The target was a cold-shock domain (CSD) protein from an unclassified Frigoribacterium, and the binder was a 126-residue nanobody, numbered sequentially rather than by an antibody scheme.

Target sequence: MDDAAPLGQFQGEYQVGTVRWFNRELGWGFIVADGNGQELFADKLFTLPKRTLLHTGQRVSFRVHTFRTGPAAVDIVPAPQSET

Starting nanobody: EVQLLESGGGLVQAGDSLRLSCAASGRTFSIVLMGWFRQAPGKEREFVAAISRIIGSTYYADSVKGRFTISRDNAKNTVYLQMNSLKPEDTAIYYCAASELGRVRSGSENDYANYWGQGTQVTVSS

A model of the two together, with the target as the first chain:
């Protein structure tokens, strides 16, 4: 079972950051948030649209959702104002 | 610091099943991914399977898809690798591996593990 998203939509303010590293074959990686430098787990299941593969160095917009097991980036989209 | 302890290896016949366990201890709260690699004699270590501790997503090498299943028991900080329909080609030392938040290095898409177990031998005879 790879559908970990809750039934409702995620909440919170959008933030921007940079994909620190992304394994395109497996579909996961890490994003570093601009504001606080927080490193967040990122999975292709939480991109918009789902299964969008990210690139290392890509600028992205996202929300932070704290699962019981830890924080992750969700609702991930490209940030069109950045060249990353 | 995190320690990983594998168990469940052994000698089985082709077609049999085995279940490997990897228990994590120590400061495990920052572990975001756990999984398995294997190394056959004379070969490079290769990725087998991993599971996200945060969202539960699973990842498999093509060579084991459909035969191996990774799962987790968060209460025990343990991951399991259920290996079905074993083949002689699966013979290897299986290593548990874990990735820690904030410690994943850039540069190599396959070099994400921060901690390694000592390995458990799986031998599949024909």
């Amino acid at each position: 079972m790879d559908d970990a998203a809750p039934l409702g939509q995620f909440q919170g303010e959008y933030q921007v950051g940079t994909v620190r590293w992304f394994n395109r074959e497996l579909g996961w990686g890490f994003i570093v948030a601009d504001g606080n430098g927080q490193e967040l787990f990122a999975d292709k299941l939480f991109t918009l649209p789902k299964r969008t593969l990210l690139h290392t160095g890509q600028r992205v917009s996202f929300r932070v959702h704290t699962f019981r097991t830890g924080p992750a980036a969700v609702d991930i989209v490209p940030a069109p104002q950045s060249e990353t | 610091e995190v320690q990983l302890l594998e168990s469940g290896g052994g000698l089985v016949q082709a077609g049999d099943s085995l279940r490997l366990s990897c228990a994590a201890s120590g400061r495990t709260f920052s572990i975001v991914l756990m999984g398995w690699f294997r190394q056959a004699p004379g070969k490079e270590r290769e990725f087998v399977a991993a599971i996200s501790r945060i969202i539960g997503s699973t990842y498999y090498a093509d060579s084991v898809k459909g035969r191996f299943t990774i799962s987790r028991d968060n209460a025990k900080n343990t991951v399991y690798l259920q290996m079905n329909s074993l083949k002689p080609e699966d013979t290897a030392i299986y290593y548990c591996a874990a990735s820690e938040l904030g410690r994943v290095r850039s540069g190599s898409e396959n070099d994400y593990a921060n901690y390694w177990g000592q390995g458990t031998q799986v031998t599949v005879s024909s």

The target site lay mainly on strands bearing aromatic residues (W21, W28, F30, F41, F67) and charged ones (R20, E39, D43), with loops contributing L26, F46 and T69. All structures and binding outcomes were computed, and none was measured. The starting nanobody, which could not be placed reliably on the target, was the first running best.

## S106I+S108K

With S106I+S108K, the predicted affinity of the running best was roughly retained. Two CDR3 serines gave way to a hydrophobic and a cationic side chain, but placement stayed uncertain and neither replacement was kept.

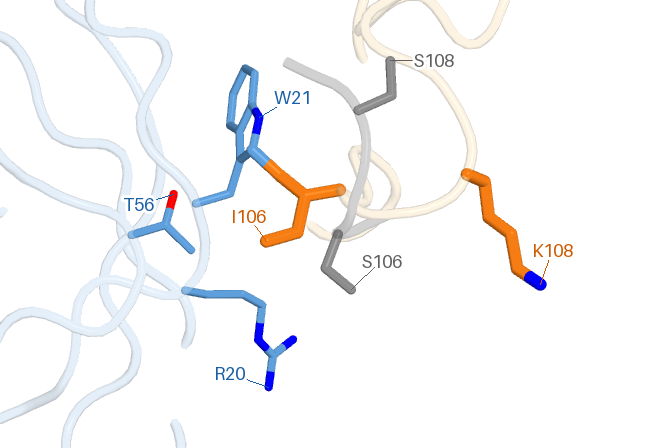
S106I+S108K is shown with target R20, W21 and T56, with old side chains gray, new ones orange and target residues blue. Each close-up shows one of several predicted models, with close polar atoms joined by dashes; the description keeps to bonds found in a majority of the models.

## L101I+V104I

The binder bearing L101I+V104I was predicted to perform much like the running best. These conservative CDR3 replacements preserved hydrophobic character, left the pose unresolved and were not carried forward.

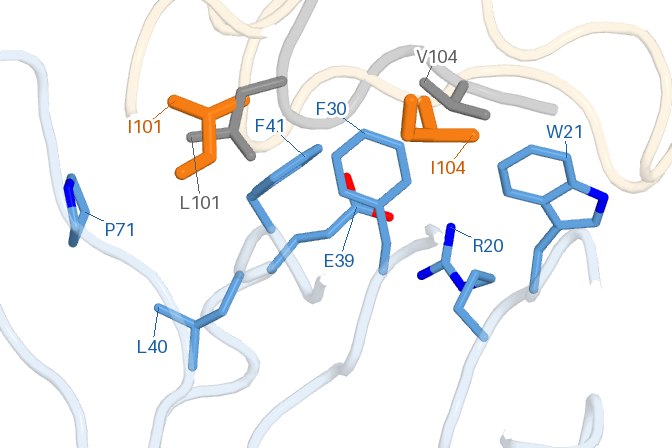
L101I+V104I is shown with target residues including W21, F30, E39 and P71.

## S52L+S57G

For S52L+S57G, predicted binding worsened. The pair added bulk at one CDR2 position and flexibility at another, but without a dependable pose the loss could not be traced to contacts.

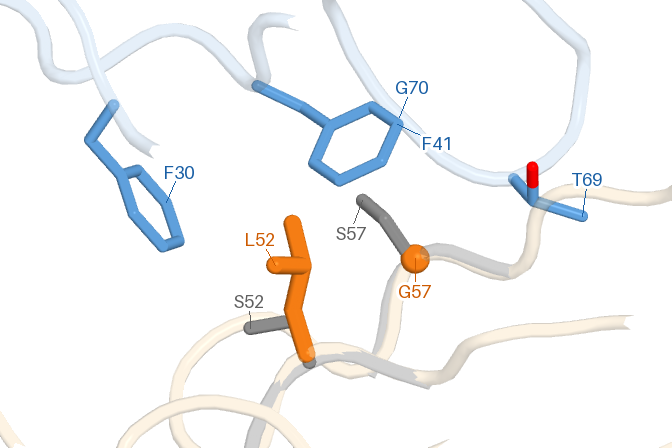
S52L+S57G is shown with target F30, F41, T69 and G70, the old binder overlaid on the new pose.

## Y59M+L101Y

When Y59M+L101Y was introduced, the modelled complex was weaker. An aromatic ring left CDR2 and another entered CDR3. Placement remained unreliable, and their effects could not be separated.

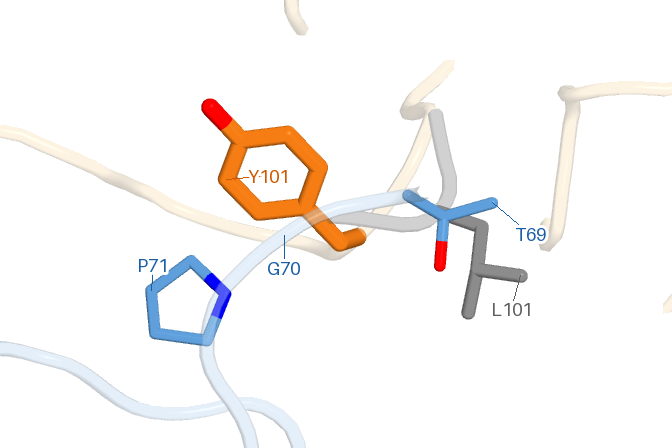
L101Y is shown with target T69, G70 and P71, the old binder overlaid on the new pose.

## G102R+E109R

Benchmarked against the running best, G102R+E109R ranked lower for predicted binding. It made CDR3 markedly more positive and removed a flexible glycine, but no trustworthy contacts explained the decline.

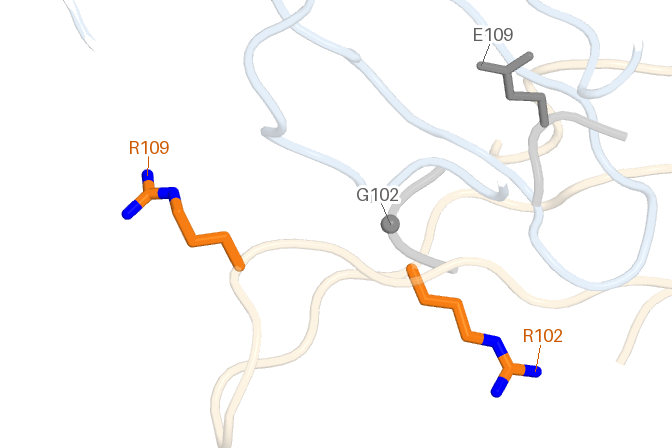
G102R+E109R is shown with the old binder overlaid on the new pose and no target residue close enough to draw.

## S52G

With S52G, predicted affinity diminished versus the running best. This CDR2 replacement removed a small polar side chain and may have loosened the loop, although the pose was too uncertain to tell.

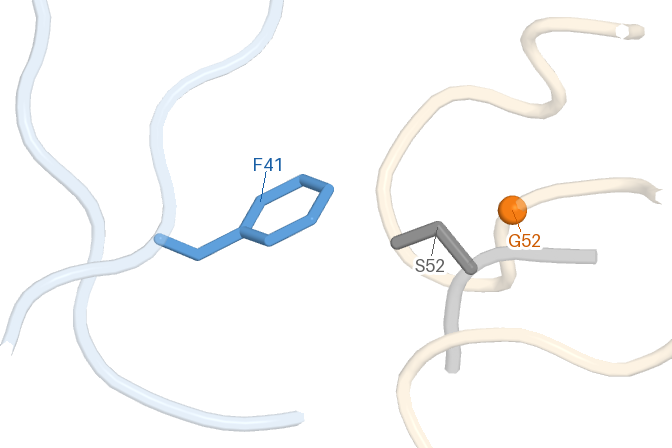
S52G is shown with target F41.

## S108T

The S108T mutant was expected to bind about as well as the running best. It kept the CDR3 hydroxyl and added a methyl group, did not settle the pose, and was set aside.

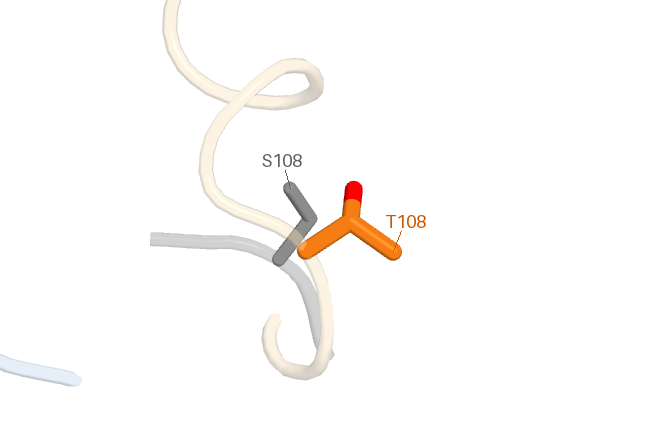
S108T is shown with no target residue close enough to draw.

## S52N

For S52N, computed binding worsened, again without interpretable contacts. Asparagine, glycine and leucine (the last in a pair) had all fared worse than serine, suggesting a preference for its small hydroxyl side chain. The starting design remained the running best.

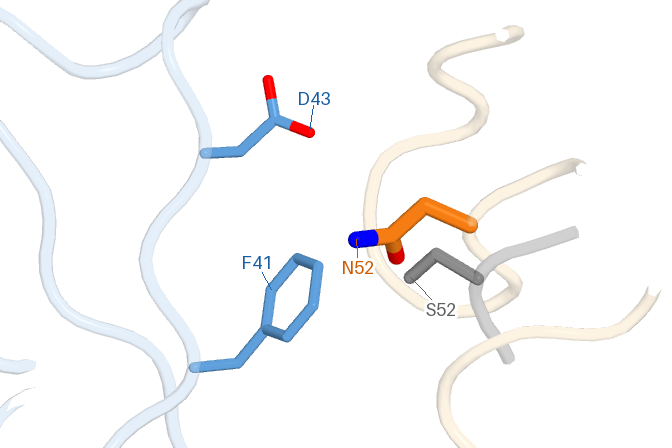
S52N is shown with target F41 and D43.

## S99V+Y112W

When S99V+Y112W was introduced, the modelled complex was far tighter. A defined pose emerged, with CDR3 V99 against target W28 and F30, and CDR3 W112 against target W21, L26 and W28. An aliphatic side chain and a broad indole plausibly suited this exposed aromatic surface, though neither was tested alone. The mutant became the running best.

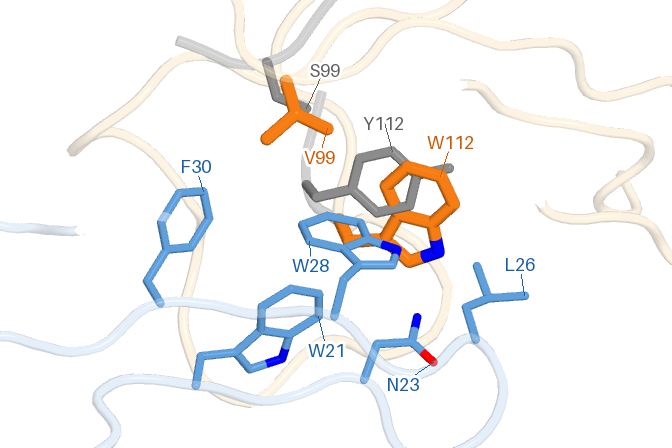
S99V+Y112W is shown with target W21, N23, L26, W28 and F30.

## R53L

Against the running best, R53L ranked higher for predicted binding and was carried forward. In CDR2, leucine kept arginine's backbone hydrogen bond to target T69 but not its packing there, and binder I54 lost its own backbone bond to T69. In CDR3, R103 gained a backbone bond to target E39, and V104 gained them to R20 and E39. The benefit may therefore have come indirectly, through better seating of CDR3.

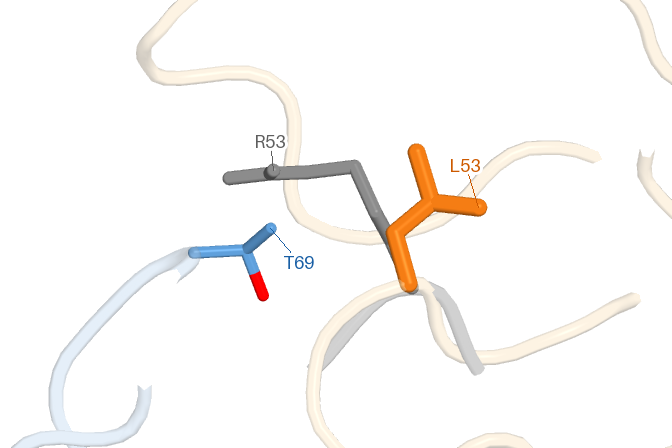
R53L is shown with target T69.

## I54S

With I54S, predicted affinity fell sharply. The CDR2 isoleucine had rested against target F41, F67 and G70; serine kept only F41 and added a backbone hydrogen bond to T69. Binder L101 lost target P71, while binder E109 left W21 and approached the like-charged target E25. The new bond apparently could not offset the lost hydrophobic packing, and I54 was retained.

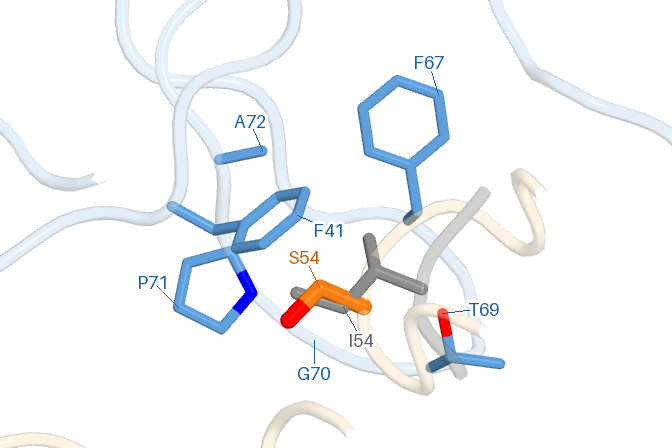
I54S is shown with target residues including F41, F67, T69 and G70.

## Y59A

The binder bearing Y59A was predicted to underperform the running best. The CDR2 tyrosine had contacted target L26 and W28 and hydrogen-bonded to D43, whereas alanine reached only L26. Binder W112 also lost W28. New contacts from binder L33 to F30, and from A50 and S57 to W28, seemingly did not make up for the ring and hydroxyl, so Y59 stayed.

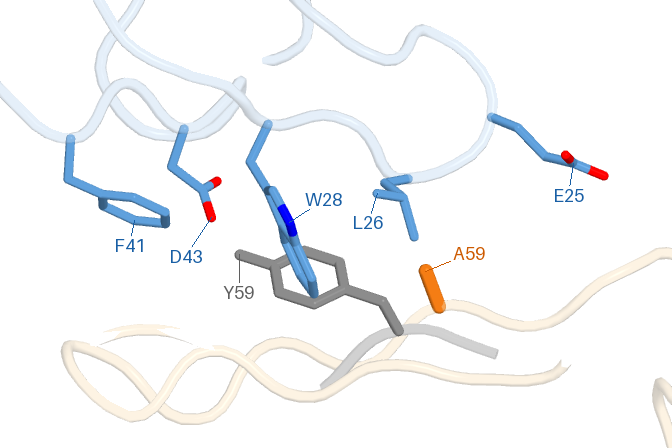
Y59A is shown with target residues including L26, W28 and D43.

## F29S

For F29S, predicted binding improved, and the mutant became the running best. This CDR1 position only grazed target T69, whether as phenylalanine or serine, so the contacts did not explain the gain.

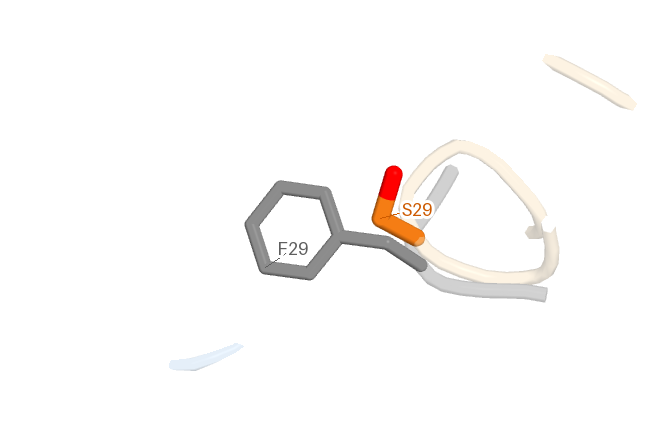
F29S is shown with no target residue close enough to draw.

## I54H

When I54H was introduced, the modelled complex was much weaker. Histidine lay against target T69, giving up the isoleucine's contacts with F41, F67 and G70, although binder V32 now reached F41. Together with the serine result, this suggested that the patch needed a nonpolar side chain rather than bulk alone. I54 was again retained.

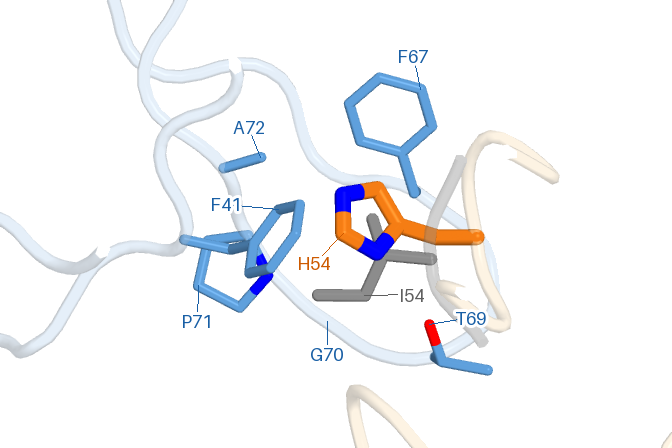
I54H is shown with target residues including F41, F67, T69 and G70.

## L33V

Compared with the running best, L33V ranked higher for predicted binding and was adopted. The CDR1 valine kept leucine's contacts with target W28 and F41, and binder I54 recovered its backbone hydrogen bond to T69. The shorter side chain may have let neighbouring CDR2 settle closer.

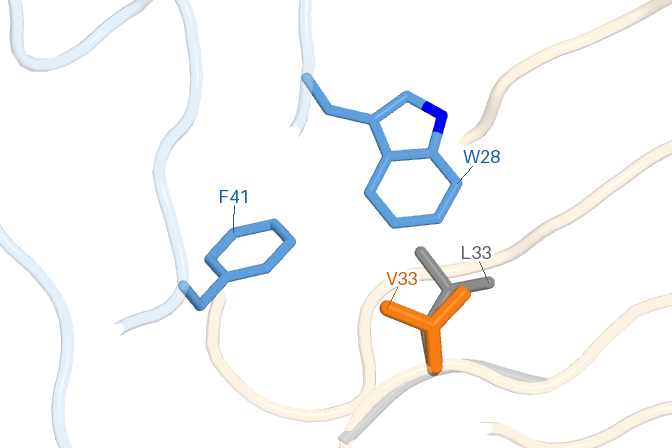
L33V is shown with target W28 and F41.

## R103K+S108L

With R103K+S108L, predicted affinity diminished, and the pair was discarded. In CDR3, lysine preserved the backbone hydrogen bond to target E39, but leucine lost serine's hydrogen bond to W21 and made only marginal contact there. Binder V104 also stopped packing against target R20. Loss of the hydroxyl was a plausible cause, though neither replacement was isolated.

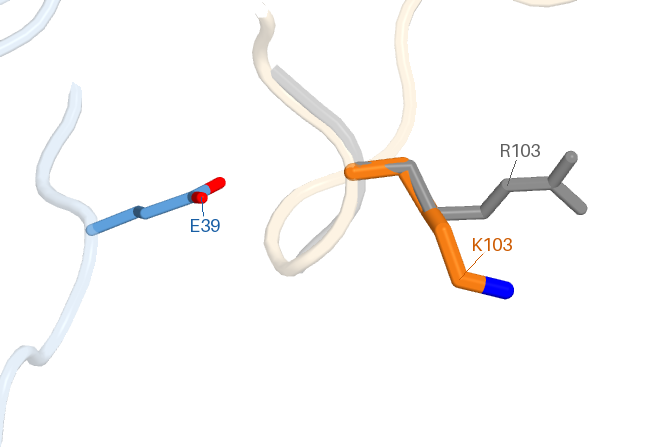
R103K is shown with target E39.

## L53D+V104A

The L53D+V104A mutant was predicted to fall far short of the running best. CDR2 aspartate kept the backbone hydrogen bond to target T69. CDR3 alanine kept valine's backbone bond to R20 and contact with F30, but lost the bond to E39 and packing against R20, W21 and E39. The smaller side chain probably mattered, although the added charge could have contributed.

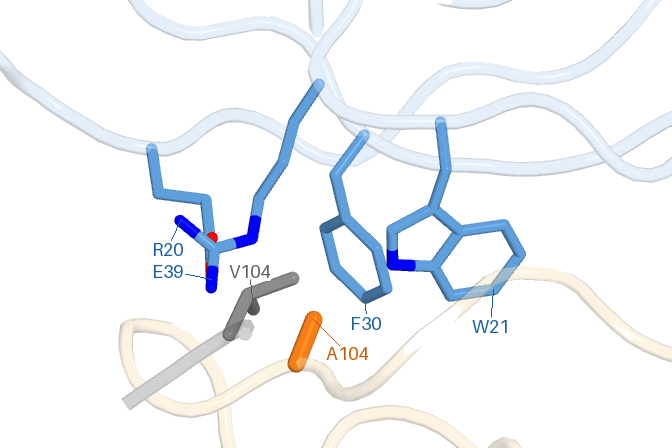
V104A is shown with target R20, W21, F30 and E39.

## Overall best design

The best design carried F29S+L33V+R53L+S99V+Y112W. It had a confidently modelled interface and was predicted to bind far better than the start.

Final nanobody: EVQLLESGGGLVQAGDSLRLSCAASGRTSSIVVMGWFRQAPGKEREFVAAISLIIGSTYYADSVKGRFTISRDNAKNTVYLQMNSLKPEDTAIYYCAAVELGRVRSGSENDWANYWGQGTQVTVSS

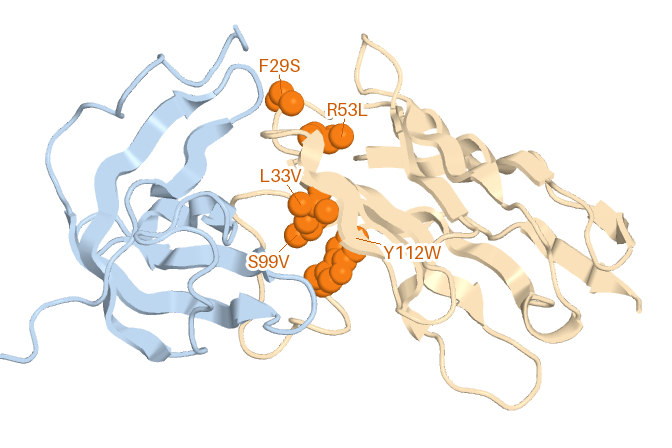
The final complex is shown with the target pale blue, the binder pale orange and side chains differing from the start as orange spheres.

## What the target wanted from a binder

The predictions favored nonpolar coverage of the target's aromatic face. Binder V33, V99 and W112 covered W21, W28 and F30 between them, with V99 and W112 supported only as a pair. Aliphatic I54 met target F41, F67 and G70, while Y59 supplied a ring for L26 and W28 and a hydrogen bond to D43.

Polar contacts complemented this packing. The backbone of binder residues 102–105 bonded to target R20, W21 and E39, with V104 also packing there, and the backbone of 53–54 bonded to T69. Serine suited binder position 52, beside F41, and position 108, bonded to W21. Leucine was preferred to arginine at 53, and serine to phenylalanine at 29.

The predictions argued against polar side chains at 54, truncation of Y59 and replacement of S52. On the weaker evidence of paired replacements, they also disfavored alanine at 104, aspartate at 53, leucine at 108 and extra arginines at 102 and 109.